We began with a helical minibinder of 83 residues, modelled with its first two helices lying against a mostly helical patch of its target, the small subunit of acetolactate synthase. All the structures and binding outcomes here were computed, and none was measured.

The target sequence was: MSNGTPTHTLSVLVEDKPGVLARVSSLFSRRGFNIQSLAVGATEQKDMSRMTIVVSVEDSPLEQITKQLNKLINVIKIVEQEEDNSVSRELALIKVRADATTRGQIIEAVNLFRAKVVDVSTESLTIEATGTPEKLEALLRVLEPYGIREIAQSGVVSVSRGPRGIGAAK

The starting design was: SAEREARAERFRDVFEEGMVRIARREVELGLRLPMKELFHRLIPLAVRASRGDDGLEDRARALFAEYERLVEEAAREAERRRQ

Modelled complex:
């Protein structure tokens, strides 16, 4: 959710060493930046991890933190992902209140968003959705009137469009 | 049938595109309007589209256009209050 300050998406390729995640996140924390999304996972290269970080920050402070990130010994590559030149996705698990009178309507919403019901109980449905942040926000807005009990989101994962990967030749 | 599924997919495309457009616009404007009535009107169209009824995409577009006008009016009202 934007607060009027620009958001930026960074992909950070790191070596899989103890403490790397903490060091990277500390740079954002000490400067008071609002991290809106953070995802970390393995890559196609053994012993390397990729972080996708979405932050709300102005351009000048972003340049400063990027320089500091590049100084960390385990940081291999940083790329800012441009909205019009990247593919971004996030997974959400959404637990929504549902009973016999509302379950059908919720299922129709799930189908319209091409999401899935992954758990059914007597008073709730759990929905799995993947998509852009905007798609997930739209789904949440549709589900809110029924009563959202909890949300778990993976964080945004982003890659650049085209044939080059983040670790491609220097 | 393949034709029925294709019509249902076209309706879902219009629906998703419209919902995303609204969500993006409301973020830009710093607004959030209730969507319950819009969604309540869209569901019956979605059910009919899944049964193979034709032409429901334009009706969905009209509903989205109506809601988007409400968003724009709310934005103008909020701007007047800030000035």
């Amino acid at each position: 959710m934007s607060n009027g300050t620009p958001t930026h998406t960074l992909s950070v390729l790191v070596e899989d060493k103890p403490g790397v995640l903490a060091r990277v996140s500390s740079l954002f924390s000490r400067r008071g930046f609002n991290i809106q999304s953070l995802a970390v996972g393995a890559t196609e290269q053994k012993d390397m991890s990729r972080m996708t970080i979405v932050v709300s920050v102005e351009d000048s402070p972003l340049e400063q933190i990027t320089k500091q990130l590049n100084k960390l010994i385990n940081v291999i590559k940083i790329v800012e992902q441009e909205e019009d030149n990247s593919v971004s996705r996030e997974l959400a698990l959404i637990k929504v209140r549902a009973d016999a009178t509302t379950r059908g309507q919720i299922i129709e919403a799930v189908n319209l968003f091409r999401a899935k019901v992954v758990d059914v109980s007597t008073e709730s449905l759990t929905i799995e959705a993947t998509g852009t942040p905007e798609k997930l926000e739209a789904l949440l807005r549709v589900l809110e009137p029924y009563g959202i009990r909890e949300i778990a989101q993976s964080g945004v994962v982003s890659v650049s469009r085209g044939p080059r990967g983040i670790g491609a030749a220097k | 049938s393949a034709e029925r599924e294709a019509r249902a997919e076209r309706f879902r495309d219009v629906f998703e595109e419209g919902m995303v457009r609204i969500a993006r616009r409301e973020v830009e404007l710093g607004l959030r309007l209730p969507m319950k009535e819009l969604f309540h009107r869209l569901i019956p169209l979605a059910v009919r589209a899944s049964r193979g009824d034709d032409g429901l995409e334009d009706r969905a577009r009209a509903l989205f256009a109506e809601y988007e006008r409400l968003v724009e009016e709310a934005a103008r009202e909020a701007e007047r209050r800030r000035q």

On the binder's first helix, F11, F15 and M19 covered the target's hydrophobic L112 and F113, while E9, D13 and E16 gathered around target R114. Farther along, binder E26 paired with target R141. From the second helix, F39 rested on target A109 and V142. This design was our initial baseline, and each mutant was built on and compared with the baseline of the moment.

The first mutant was E9D/K36Q. Binder E9 held target R114 through a salt bridge and a backbone hydrogen bond, while K36, on the second helix, had no steady partner. When it came to this pair, predicted binding got better, and both substitutions entered the baseline. D9 kept both links, and Q36 reached target P145 and hydrogen-bonded to Y146. The new contacts suggested that glutamine was responsible, though the two changes came together.

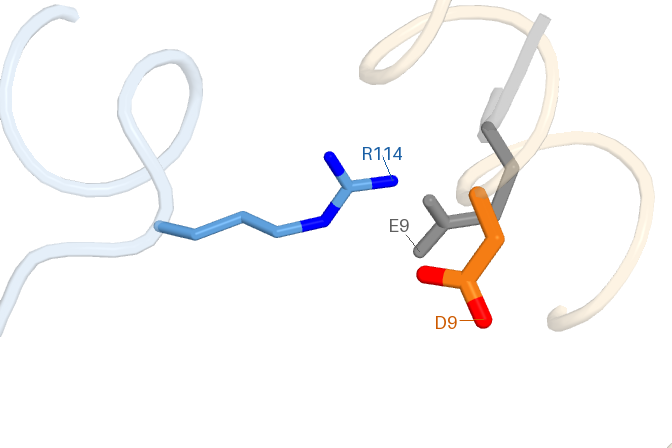
E9D is shown beside target R114, with the old side chain gray, the new one orange and the target blue. These views use one predicted model apiece and draw its polar contacts as dashes; only those that persist from model to model count as bonds in the text.

V20A shortened a first-helix valine that lay against target E134 and K135. The prediction: a worse binder, so valine stayed. Alanine reached only E134, and was probably too small to cover the hydrocarbon stems of both charged residues.

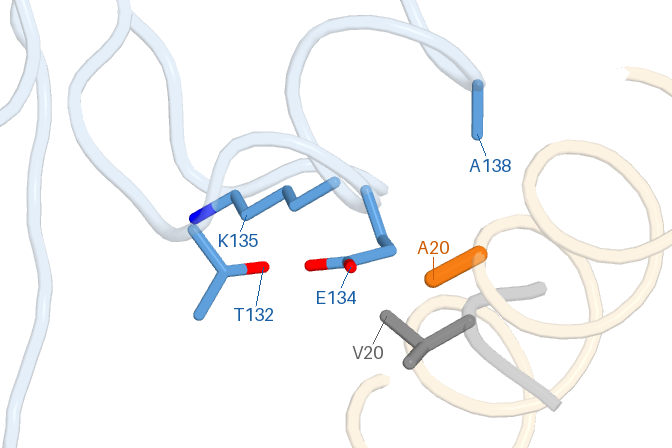
V20A is shown with target E134, K135 and A138.

F11I/M19W/A23N changed the first helix, where F11 touched target L112, M19 touched F113 and A138, and A23 grazed E134. With these in place, the binder was predicted to underperform the baseline. I11 nearly lost target L112, W19 met F113 and V142, and N23 met E137 and A138 and hydrogen-bonded to R141. Poorer cover of L112 or the bulk of tryptophan may have outweighed the added contacts.

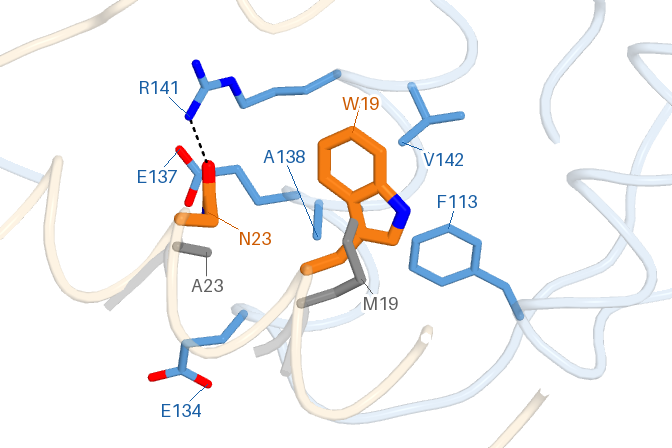
M19W and A23N are shown with target F113, E137, A138, R141 and V142.

Next came D13N/M19L/Q36S. Binder D13 had paired with target R114, M19 had lain on F113 and A138, and Q36 had engaged P145 and Y146. Here, predicted binding got worse. The mutant could not be placed reliably on the target, leaving no contacts to explain the result.

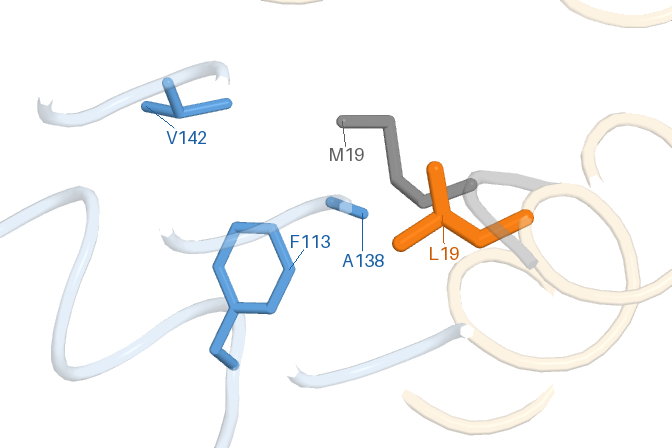
M19L is shown with target F113, A138 and V142.

V47R replaced a second-helix valine that had no lasting contact with the target. The computed result: a better binder, and our new baseline. R47 lay against target E108 and formed a salt bridge with it. A long, positive side chain apparently reached an acid that valine could not use.

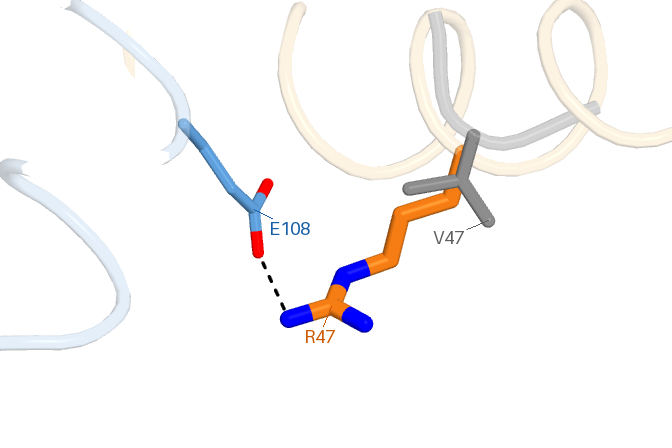
V47R is shown beside target E108.

A23V enlarged a first-helix alanine that now rested on target A138. With A23V in place, the binder outperformed the baseline in the model, and the substitution was kept. V23 touched target E134, E137 and A138, while binder M19, F39 and I43 also gained packing. Two extra methyl groups plausibly filled a gap and helped both helices settle.

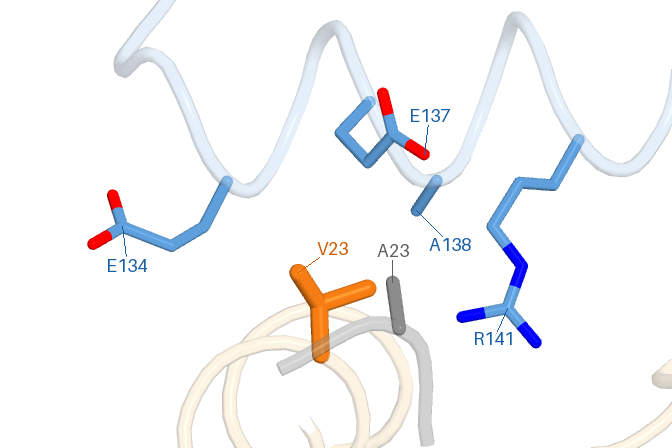
A23V is shown with target E134, E137, A138 and R141.

M35L exchanged a second-helix methionine that leaned on target R141. For this substitution, predicted binding stayed about where it was, and the baseline kept methionine. Leucine leaned on the same arginine, although binder F39 lost target L112. Either hydrophobic side chain seemed adequate there.

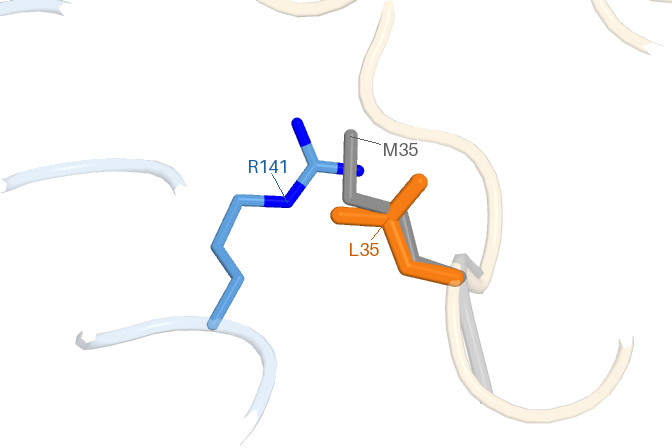
M35L is shown beside target R141.

Y67F removed the hydroxyl from a third-helix tyrosine that only brushed target R141. The prediction: essentially no change in binding, so tyrosine remained. F67 had no steady contact, consistent with a peripheral position. Salt bridges from binder R24 to target E134 and from binder R32 to target E137 also vanished, at little apparent cost.

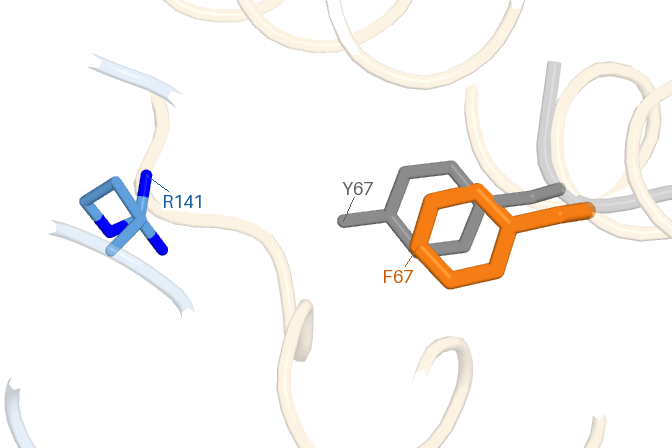
Y67F is shown with target R141.

We then had E16Q/I22V/M35L. Binder E16 formed salt bridges with target R114 and K135, I22 on the same helix had no stable contact, and M35 lay on R141. With these substitutions, the binder was predicted to outperform the baseline, and all three were carried forward. Q16 hydrogen-bonded to the backbone of target L112 and F113 and nestled against F113. V22 stayed out of contact, L35 kept target R141, and binder M19 and Q36 both reached target V142. Since M35L alone had been neutral, Q16 was the likeliest contributor, perhaps because an amide can donate hydrogen bonds and is easier to bury than a charge. It was not tested alone, however.

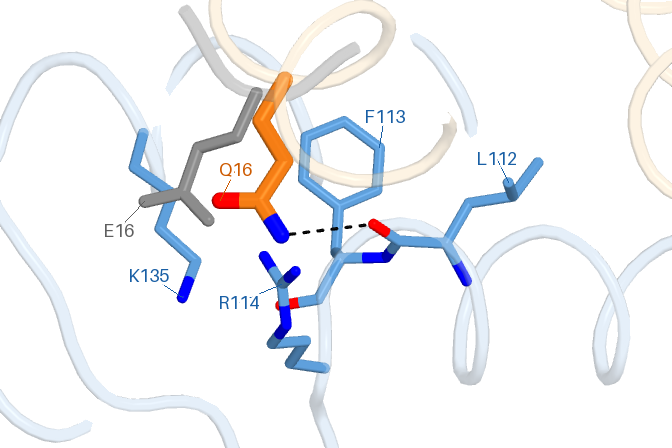
E16Q is shown with target L112, F113, R114 and K135.

R12F/I43V altered both contacting helices. Binder R12 lay across target L112 and R114, despite sharing the latter's charge, and I43 rested on target E108. When it came to this pair, predicted binding got far worse. F12 still touched both partners, but V43 only skimmed target E108 and L112, and binder F11, M19 and V23 each lost some packing. Either substitution might have unseated the helices, and removing the like charges was evidently not enough to compensate.

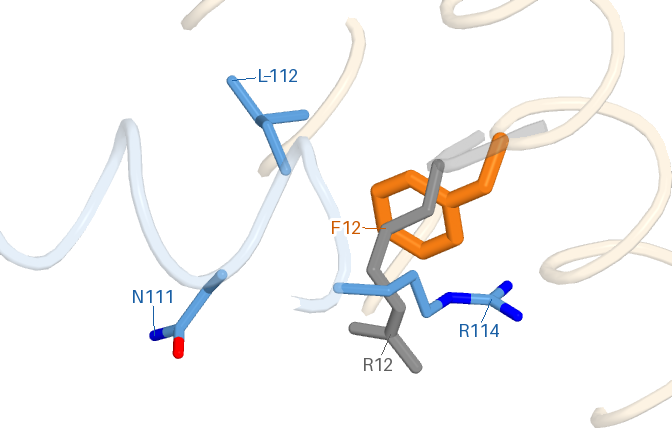
R12F is shown with target N111, L112 and R114.

F39Y added a hydroxyl to the second-helix ring that sat on target A109 and V142. The modelled outcome: no real change in binding, and phenylalanine stayed. Y39 kept that packing and hydrogen-bonded to the backbone of target Q105 and A109, while binder Q36 lost its bond to V142. The gains and the loss may have cancelled.

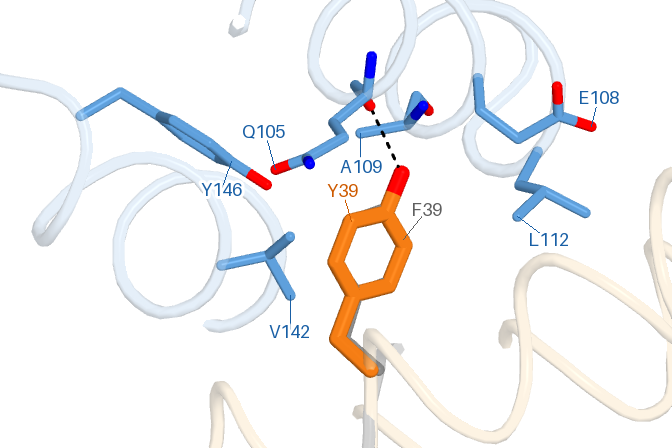
F39Y is shown with target Q105, A109 and V142.

Q16E/L35M/Q36K restored three starting residues. Binder Q16 had bonded to the target backbone at L112 and F113, L35 had touched R141, and Q36 had engaged V142, P145 and Y146. With the old residues back, the binder was expected to underperform the baseline. E16 regained its salt bridges, M35 kept target R141, and K36 found no steady partner, while binder H40 let go of target Q105. This suggested that the glutamines, taken together, suited the surface better than charges did.

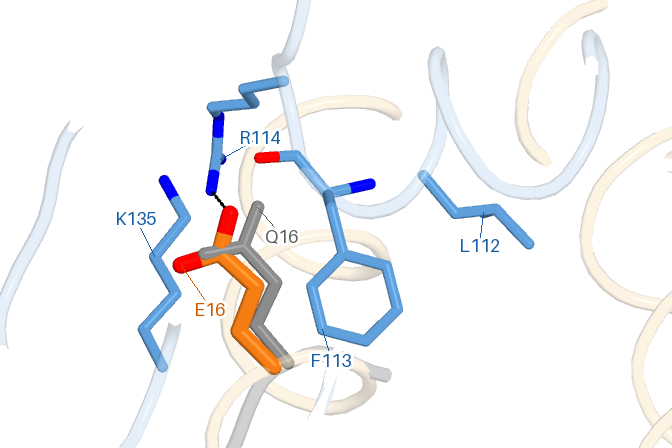
Q16E is shown with target L112, F113, R114 and K135.

V27I extended a first-helix valine that just reached target E137. In this case, computed binding stayed about level, and the substitution was not kept. I27 settled against E137 as binder V23 lost it, so one contact seemed to replace another.

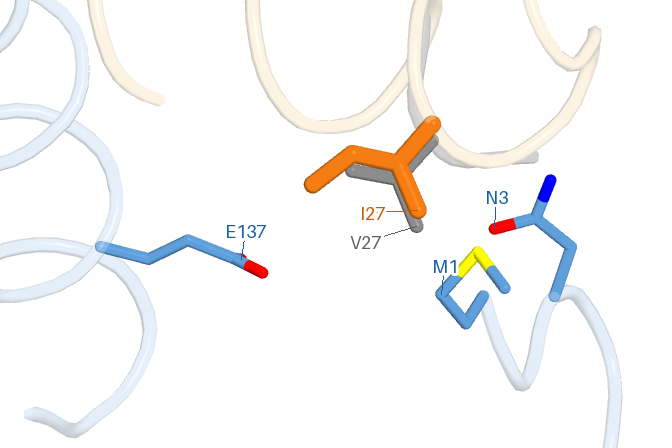
V27I is shown with target M1, N3 and E137.

D9E returned glutamate to the first-helix position that held target R114. The prediction: no appreciable change in binding, so aspartate remained. E9 made the same salt bridge and backbone hydrogen bond. Either acid appeared to serve, which pointed again to K36Q as the source of the earlier gain.

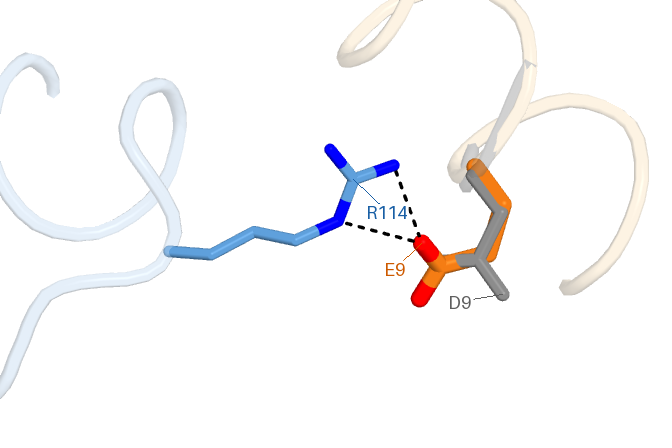
D9E is shown beside target R114.

In D13G/V20I, the outgoing aspartate paired with target R114 and the valine lay on target E134 and K135. With both changes in place, the binder roughly matched the baseline in the model, and neither was adopted. G13 hardly reached R114, while I20 kept valine's partners. The salt bridge may have been dispensable, or isoleucine may have offset its loss.

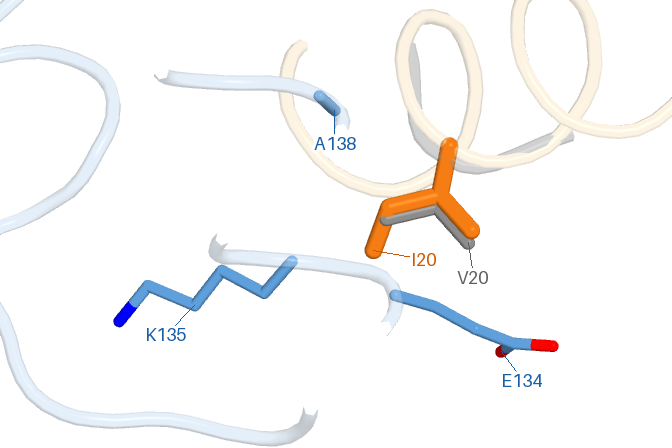
V20I is shown with target E134, K135 and A138.

E26D/L33F/L35Y changed three binder residues around target R141: E26 paired with its charge, L33 in the loop offered a backbone hydrogen bond, and L35 pressed against it. For this combination, predicted binding got worse. D26 kept the salt bridge, but F33 lost steady contact and Y35 only grazed R141, while binder M19 and Q36 lost their links to target V142. The larger rings probably fitted this corner poorly, though the shorter acid could also have contributed.

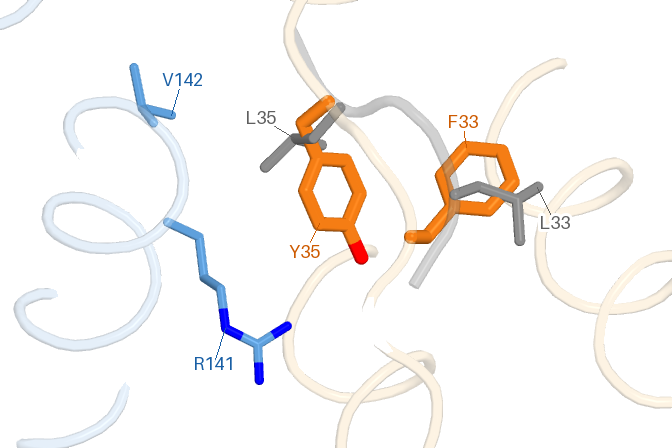
L35Y and L33F are shown with target R141 and V142.

R24H replaced a first-helix arginine that by now scarcely met target E134. The computed result: about the same binding, and arginine stayed. H24 made no lasting contact, so there was probably little to lose at this position.

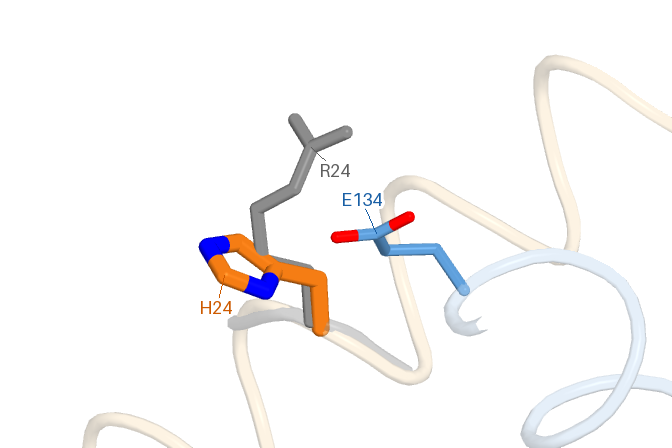
R24H is shown with target E134.

D13R/Q16R/R47V replaced the binder's D13, paired with target R114, its Q16, bonded to the target backbone, and its R47, paired with target E108. With these in place, the binder was predicted to fall far below the baseline. R13 had no steady partner, and V47 barely reached E108. R16 kept a bond to the backbone of target L112 but brought positive charge close to R114, and binder D9 lost its hydrogen bond to that arginine. Repulsion and the missing salt bridges likely acted together.

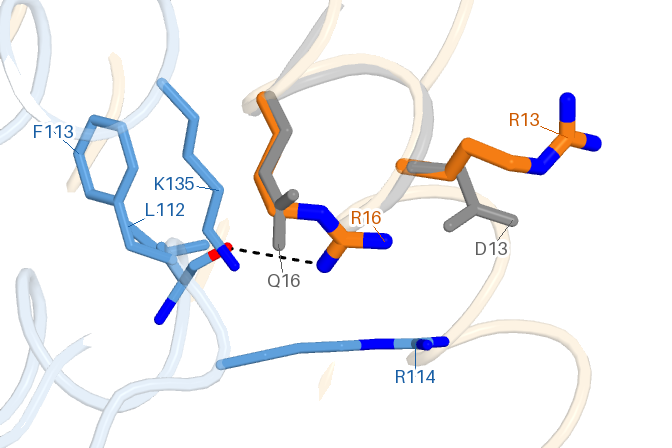
Q16R and D13R are shown with target L112, F113, R114 and K135.

The best design overall was therefore E9D/E16Q/I22V/A23V/M35L/K36Q/V47R. It was predicted to bind far better than the starting design, and its interface was modelled with confidence.

Its sequence was: SAEREARADRFRDVFQEGMVRVVRREVELGLRLPLQELFHRLIPLARRASRGDDGLEDRARALFAEYERLVEEAAREAERRRQ

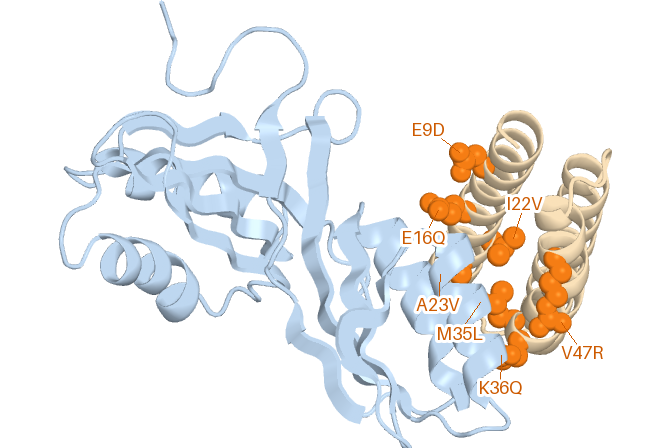
The whole final complex is shown with the target pale blue, the binder pale orange and the side chains that differ from the start as orange spheres.

So what did this target want from a binder? The predictions favored a hydrophobic core, with binder F11, F15, M19, F39 and A46 covering target A109, L112, F113 and V142. Beside it, they preferred valine to alanine at binder positions 20 and 23. They favored designs with glutamine at 16 and 36, where amides could bond to the target backbone. Around the edge, the favored design matched charges: an acid at binder position 9 for target R114, E26 for target R141, and arginine at 47 for target E108. Binder position 35 accepted leucine or methionine, and 39 accepted phenylalanine or tyrosine.

The warnings came mostly from combined substitutions, so they were less certain for any single position. The predictions argued against adding positive charge near target R114 while giving up binder R47, against aromatic rings at binder positions 33 and 35, and against trading the binder's R12 and I43 together for phenylalanine and valine.